# Mutations in a minibinder against antitoxin HicB

The target is the bacterial antitoxin HicB.

Target sequence: MSVMRHEGYEAAVEYDEDASIFHGEVLNLRDVITFQGRSVDELKQAFADSVEDYRAFCRARGEEPEKPYSGQFLVRTEPSLHRAAASAARHAGVSLNRWVTAALQRAVDSRS

Starting binder sequence: SNPGDRTYRLTVWEKDEKGEIAPAFEVEAVQPPSGTFKAIQRAIKPMPDPKERLARAIESFLEKIKAAQ

Predicted starting complex, target first:
């Protein structure tokens, strides 16, 4: 899977050999945004245009465009785990957010 | 969209969990003069696998447009 990037958005790209066309899909948004191109240059332009179309789509509805990786997300967990994490953060002298971020970073770093 | 683009706007209706037909997606599709497609699809309510449902809906819509040309 190849990934393209444009103005903070990322898109997965696949080549359809039967149709001789590239297909792109913007990643990690609740909305589904897709685009096509018959060359890499056309695909890059289609991606850029799709981002602008998405921004216009949101503005027309009085909304801010969703950012794929804002650094903010909701986690629902067992109350006991939440309490244990909060306690660990207090003992470490950091905010819960920083404690969780460090734990996530360690988990990401330990993957092969 | 750019001059020369064809823009299509539609609402896709699907059977919900209770078996009733309800609106599921808003779709805006754009076809540049080159004949390729771009699309934005917004789920009206959360779905278990919105990518799969959106892909099927968009593909069906684009096939209808191609057949009409």
């Amino acid at each position: 899977m190849s990934v393209m990037r444009h103005e903070g958005y990322e898109a997965a790209v696949e080549y359809d050999e039967d149709a001789s066309i590239f297909h792109g899909e913007v990643l990690n948004l609740r909305d589904v945004i897709t685009f096509q191109g018959r060359s890499v240059d056309e695909l890059k332009q289609a991606f850029a245009d799709s981002v602008e179309d998405y921004r216009a789509f949101c503005r027309a509805r009085g909304e801010e465009p969703e950012k794929p990786y804002s650094g903010q997300f909701l986690v629902r967990t067992e109350p006991s785990l939440h309490r244990a994490a909060a306690s660990a953060a207090r003992h470490a002298g950091v905010s819960l957010n920083r404690w969780v971020t460090a734990a996530l970073q360690r988990a990401v770093d330990s993957r092969s | 969209s750019n001059p020369g683009d064809r823009t299509y706007r539609l609402t896709v209706w699907e059977k919900d969990e209770k078996g009733e037909i309800a609106p599921a997606f808003e779709v805006e599709a754009v076809q540049p003069p080159s004949g390729t497609f771009k699309a934005i699809q917004r789920a009206i309510k959360p779905m278990p696998d919105p990518k799969e449902r959106l892909a099927r809906a968009i593909e069906s819509f684009l096939e209808k447009i191609k057949a009409a040309q």

All the structures and binding outcomes here come from computation, and none has been measured.

## Trial 1: Lys38 to Leu

With Lys38 to Leu, the binder is predicted to be a far weaker hit than the starting design. Lys38, on the binder's third strand, lies against target Phe35, Ala46 and Asp49 and forms salt bridges with Asp49 and Asp53. Leucine is hydrophobic, with nothing to offer the two carboxylates, and the variant cannot be placed reliably on the target. The lost charge is the likely cause, and lysine stays.

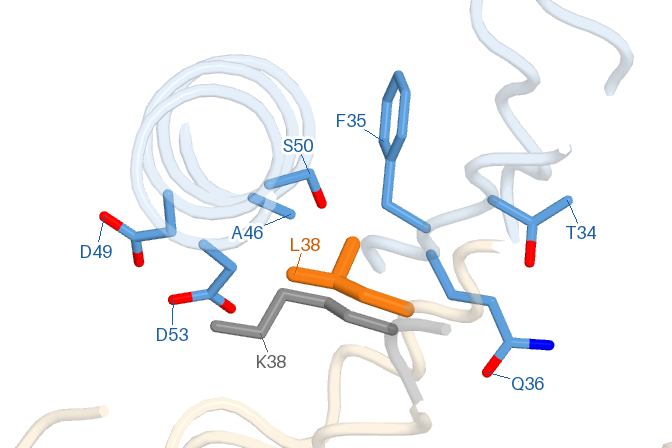
Binder Lys38 to Leu, with the old side chain gray, the new one orange and target residues, including Phe35, Asp49 and Asp53, blue. Throughout, dashed lines are the polar contacts of just the one model drawn; some don't hold up in repeat predictions, and the text doesn't count them.

## Trial 2: Lys51 to Leu

As far as predicted binding goes, Lys51 to Leu is neutral. The position is on the binder's helix, and in this design neither side chain keeps hold of the target. The mutation is not carried forward.

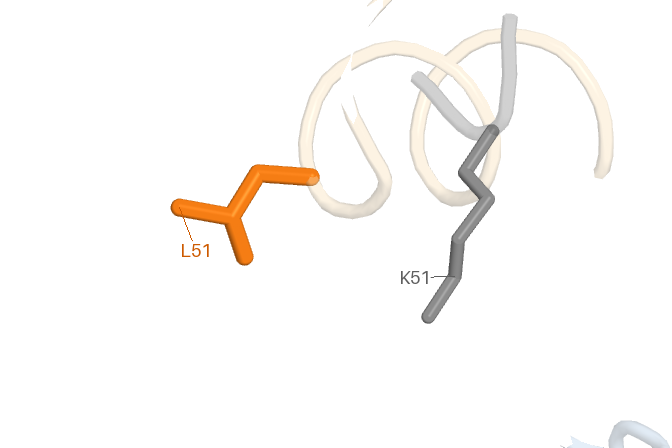
Binder Lys51 to Leu, with no target residue close enough to draw.

## Trial 3: Arg42 to Asn

Under Arg42 to Asn, the interface is expected to become much weaker. Arg42, further along the binder's third strand, rests against target Asp31 and Phe57 and pairs its charge with Asp31 and Glu63. Asparagine is neutral and probably too short to span that site, and no dependable bound arrangement emerges. Arginine stays.

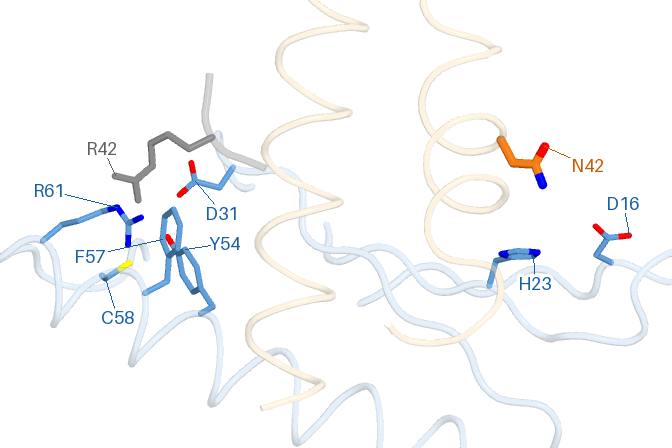
Binder Arg42 to Asn, near target Asp31, Tyr54, Phe57 and Arg61.

## Trial 4: Arg42 to Ser

Computationally, the binder carrying Arg42 to Ser binds far less favorably than the starting design, still the best so far. Again the model cannot settle on a complex. A small hydroxyl seems no substitute for the salt bridges to target Asp31 and Glu63 or the contact with Phe57, so polarity alone appears insufficient.

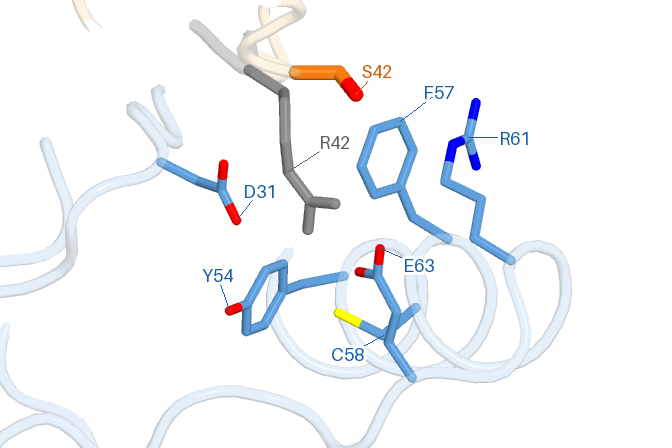
Binder Arg42 to Ser, near target Asp31, Phe57 and Glu63.

## Trial 5: Ile40 to Ala

The Ile40 to Ala variant is predicted to perform far worse than the best design so far. From the binder's third strand, Ile40 reaches target Ile33, Asp53, Tyr54 and Phe57, a largely hydrophobic patch. A lone methyl group presumably leaves that patch unfilled, and the variant's placement becomes uncertain. Isoleucine stays.

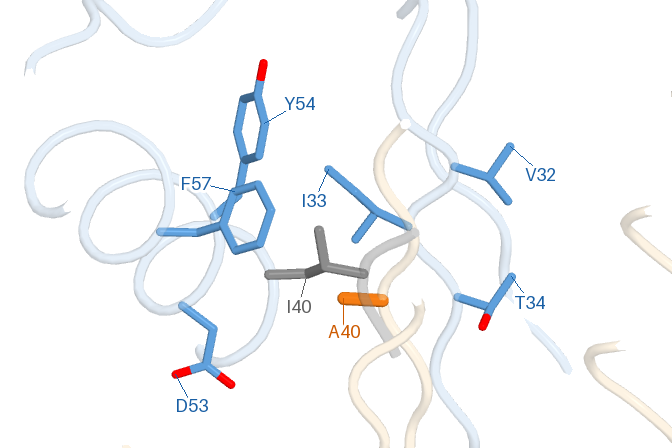
Binder Ile40 to Ala, among target Ile33, Asp53, Tyr54 and Phe57.

## Trial 6: Phe37 to Tyr

With Phe37 to Tyr, the binder is modelled as a comparable hit to the best design so far. This third-strand residue hydrogen-bonds to target Gln36 through its backbone. Tyrosine preserves those bonds and adds some packing against Gln36, which apparently counts for little. It is not kept.

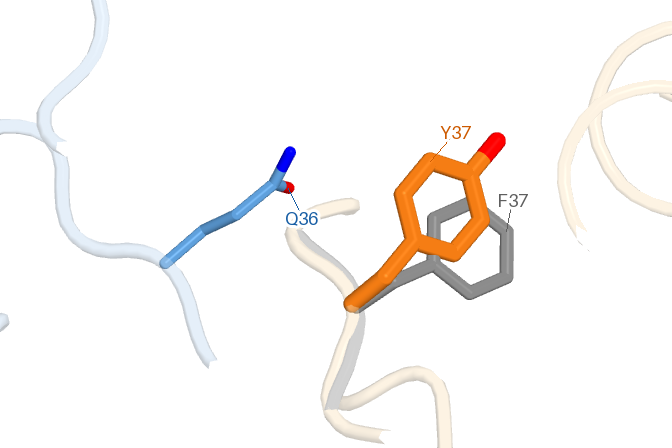
Binder Phe37 to Tyr, beside target Gln36.

## Trial 7: Lys38 to Arg

For predicted binding, Lys38 to Arg is beneficial. Arginine retains the salt bridges to target Asp49 and Asp53 and the packing against Phe35 and Asp49, while trading contact with Ala46 for packing against Asp53. Its broad guanidinium group may serve two carboxylates better than lysine's single amine does. This variant becomes the best design so far.

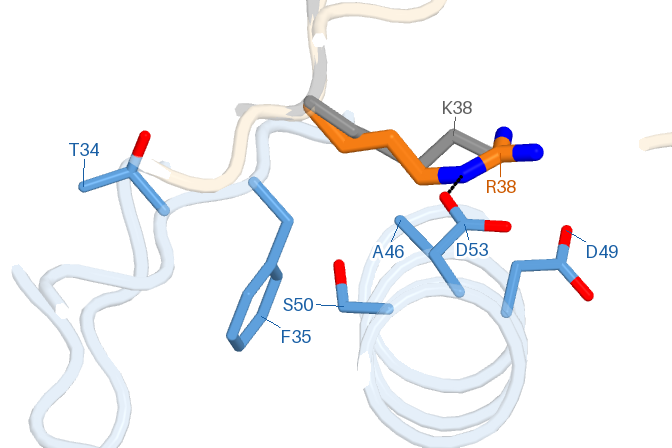
Binder Lys38 to Arg, with target Phe35, Ala46, Asp49 and Asp53.

## Trial 8: Pro32 to Ser

Under Pro32 to Ser, the modelled interface becomes neither stronger nor weaker. Neither residue makes lasting contact with the target from this binder loop, and any flexibility that serine adds seems unimportant. Proline stays.

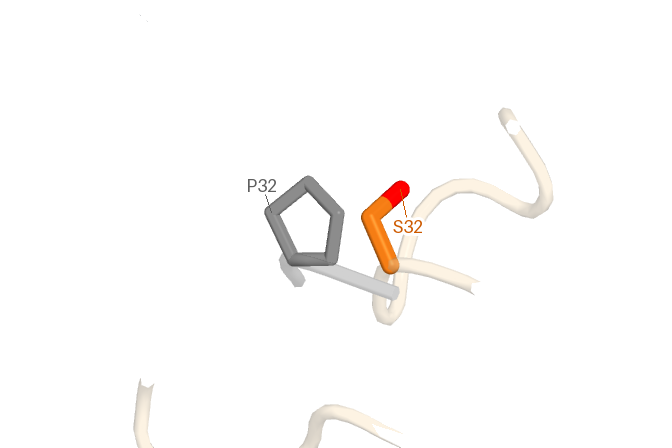
Binder Pro32 to Ser, with no target residue near enough to show.

## Trial 9: Leu62 to Ile

Computationally, the binder carrying Leu62 to Ile binds comparably to the best design so far. One aliphatic side chain replaces another on the binder's helix, and neither engages the target consistently. The mutation is left behind.

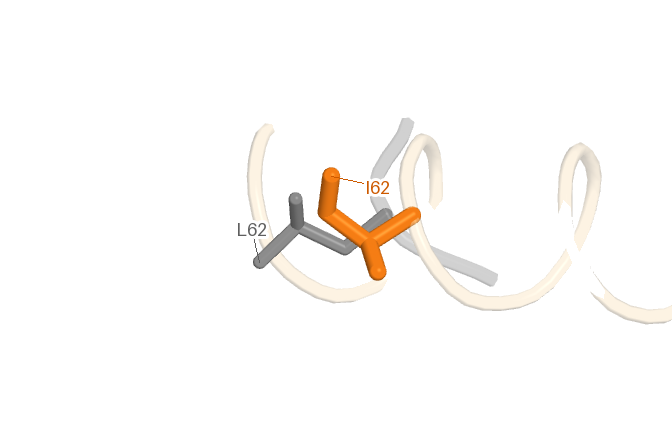
Binder Leu62 to Ile, with no target residue within drawing distance.

## Trial 10: Arg42 to Pro

Against the target, the Arg42 to Pro variant is predicted to perform far worse than the best design so far, and it has no well-defined bound position. Proline removes a positive charge from beside target Arg61, but it cannot bridge to Asp31 and Glu63, and it may distort the binder's strand. Since asparagine and serine also fare badly, loss of the arginine side chain could be explanation enough. Arg42 stays.

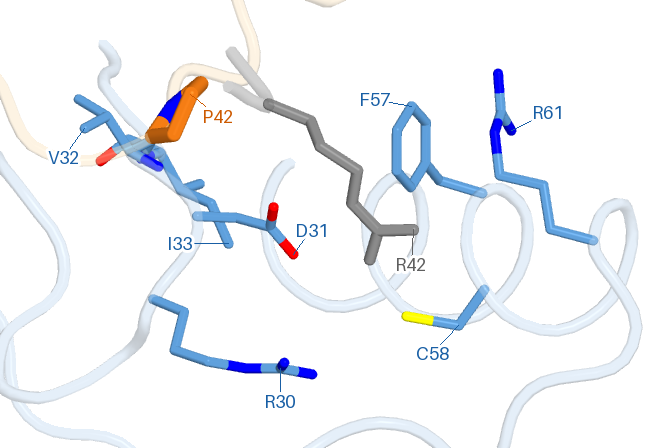
Binder Arg42 to Pro, near target Asp31, Phe57 and Arg61.

## Trial 11: Phe37 to Met

The binder with Phe37 to Met is predicted to be about as strong a hit as the best design so far. The backbone hydrogen bonds to target Gln36 persist. With phenylalanine, tyrosine and methionine all behaving alike, the main chain probably does the work here. Phenylalanine is retained.

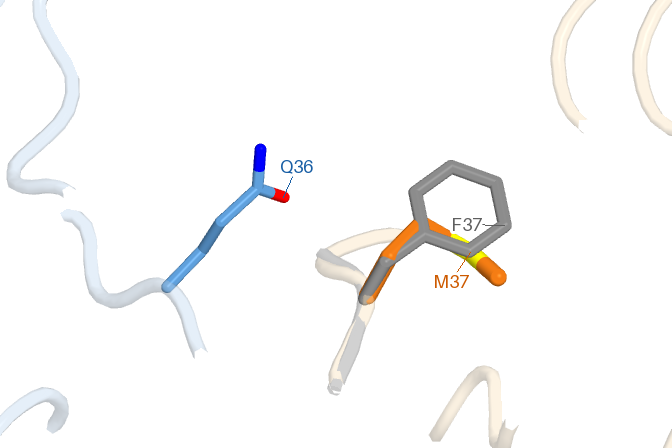
Binder Phe37 to Met, beside target Gln36.

## Trial 12: Lys45 to Phe

As far as computed binding goes, Lys45 to Phe is beneficial. This binder loop position has no persistent target contact before or after, although binder Pro50 now meets target Val32. The loop may sit differently, but the contacts do not really explain the gain. Phe45 joins Arg38 in the best design so far.

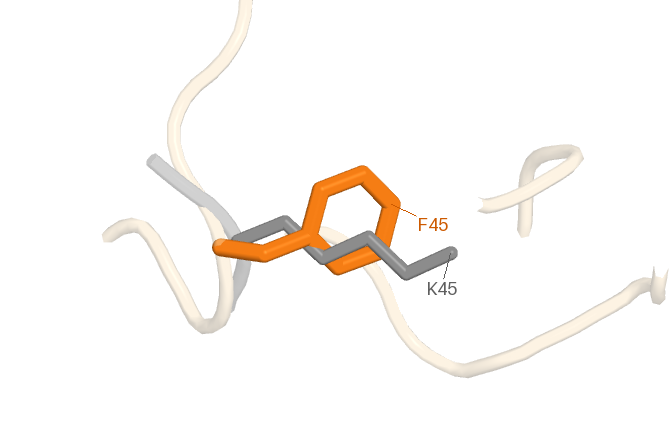
Binder Lys45 to Phe, with no target residue close enough to show.

## Trial 13: Arg38 to Phe

Under Arg38 to Phe in the binder, the interface is predicted to become far weaker. The ring still lies against target Phe35, Asp49 and Asp53 and also reaches Ser50, but both salt bridges are gone. Binder Glu28 now sits near the like-charged target Asp53, while binder Pro50 and Lys51 lose touch with target Val32 and Glu25, respectively. Together with the leucine result, this suggests that packing cannot replace positive charge here. Arginine stays.

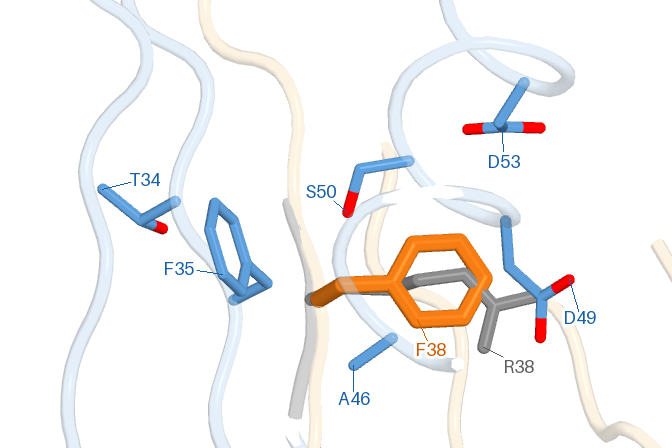
Binder Arg38 to Phe, with target Phe35, Asp49, Ser50 and Asp53.

## Trial 14: Gln41 to Gly

Computationally, the binder carrying Gln41 to Gly binds far more favorably than the best design so far. This third-strand position keeps its main-chain hydrogen bond to target Val32, and the changes come elsewhere. Binder Glu26 gains packing against target Phe57, and binder Arg38 shifts its packing from target Asp53 to Ala46 and Ser50. Binder Ile40 loses contact with target Ile33, as does binder Pro50 with target Val32.

Glycine usually destabilizes a strand, so perhaps removing the side chain lets the two proteins settle together better, though the contacts do not establish that. Gly41 is carried forward.

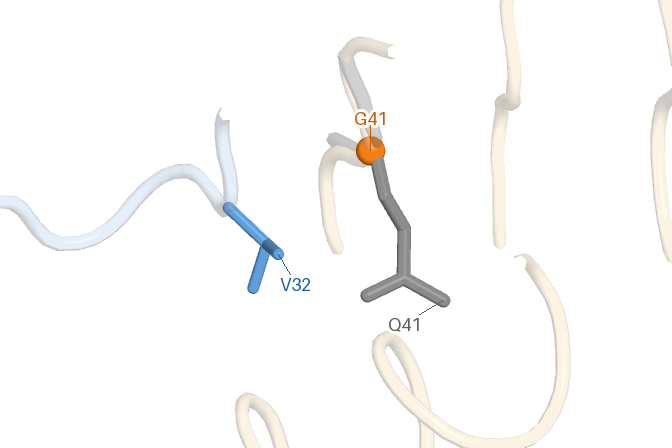
Binder Gln41 to Gly, beside target Val32.

## Trial 15: Ile58 to Trp

The Ile58 to Trp variant performs worse in the prediction than the best design so far. In that design, Ile58 on the binder's helix rests against target Val32. Tryptophan loses this contact, possibly because it is too bulky for the space.

Other contacts rearrange as well. Binder Glu28 picks up target Phe57 and a salt bridge to Arg61, and binder Thr36 meets target Ile21. Meanwhile binder Glu26 leaves target Phe57, and binder Arg38 leaves target Ala46 and Ser50. Isoleucine stays.

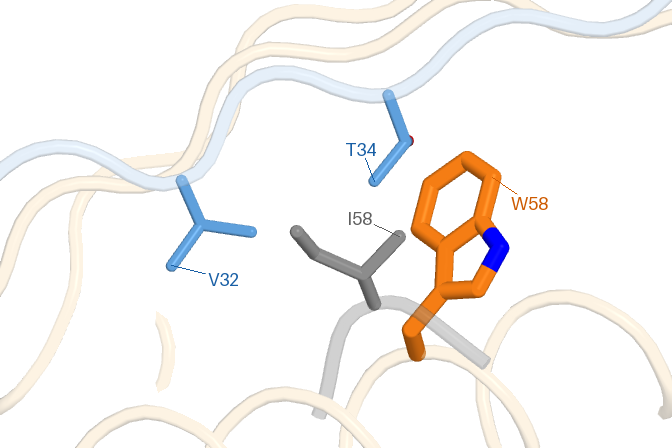
Binder Ile58 to Trp, near target Val32 and Thr34.

## Trial 16: Lys51 to His

With Lys51 to His, the binder is expected to be a comparable hit to the best design so far. Unlike in the starting design, this helix lysine now touches target Val32 and hydrogen-bonds to the backbone of Leu29. Histidine keeps the Val32 contact and bonds to target Glu25 instead, while binder Arg38 loses its packing against target Phe35. The exchange seems roughly even, and lysine is retained.

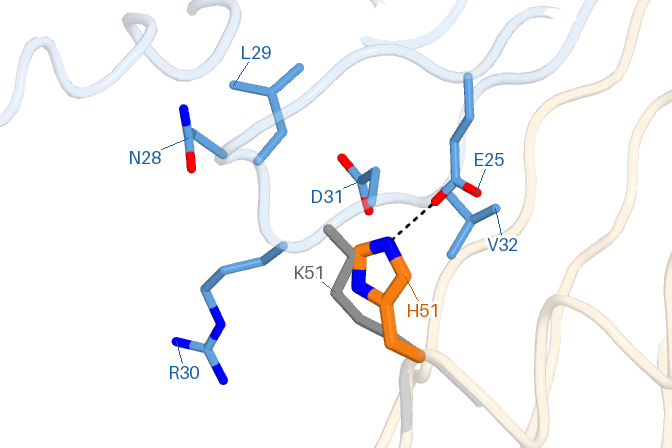
Binder Lys51 to His, near target Glu25, Leu29 and Val32.

## Trial 17: Glu26 to Ile

For modelled binding, Glu26 to Ile is neutral. Glu26, on the binder's second strand, lies against target Phe57 and forms a salt bridge with Arg61, whereas isoleucine only grazes Arg61. Binder Glu28 takes over both interactions, which probably cushions the loss. The mutation is not kept.

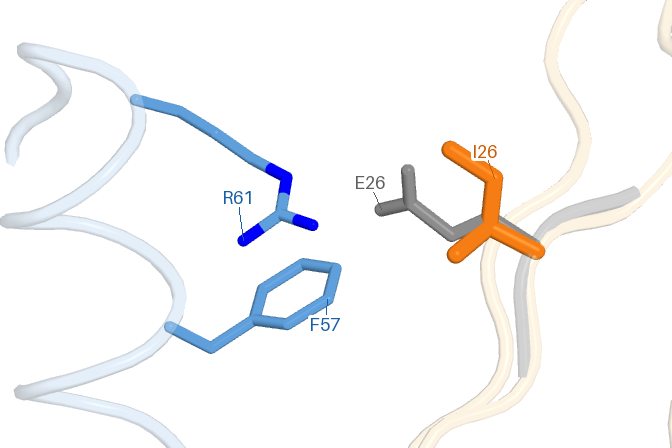
Binder Glu26 to Ile, beside target Phe57 and Arg61.

## The best design and what the target wants

The best design overall carries Lys38 to Arg, Gln41 to Gly and Lys45 to Phe. It is predicted to bind far better than the starting design, and its interface is modelled with confidence.

Final binder sequence: SNPGDRTYRLTVWEKDEKGEIAPAFEVEAVQPPSGTFRAIGRAIFPMPDPKERLARAIESFLEKIKAAQ

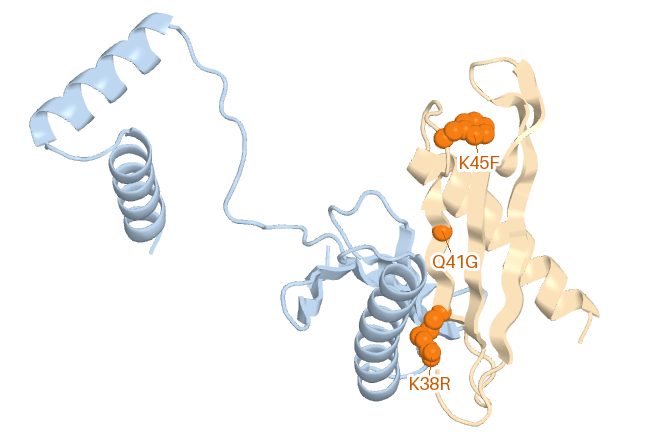
The whole final complex, with the target pale blue, the binder pale orange and the side chains that differ from the start as orange spheres.

The predictions favor a binder that pairs a strand with the target's own, with the backbones of binder Phe37, Ala39 and Gly41 bonded to target Gln36, Thr34 and Val32. Three side chains on that binder strand appear to carry the interface. Position 38 wants a positive charge for target Asp49 and Asp53, with arginine ahead of lysine. Position 40 wants hydrophobic bulk, such as isoleucine, against target Tyr54 and Phe57. Position 42 wants arginine's reach and charge for target Asp31 and Glu63.

Around this core, the predictions strongly prefer glycine to glutamine at binder position 41 and, for unclear reasons, also favor phenylalanine over lysine at 45. Binder Lys51, Leu54 and Ile58 cover target Val32, and a glutamate at binder position 26 or 28 can pair with target Arg61. Binder positions 32, 37, 51 and 62 tolerate the substitutions tried. The changes to avoid, on these predictions, are uncharged hydrophobic residues at 38, trimming 40 to alanine, short neutral residues at 42 and the bulk of tryptophan at 58.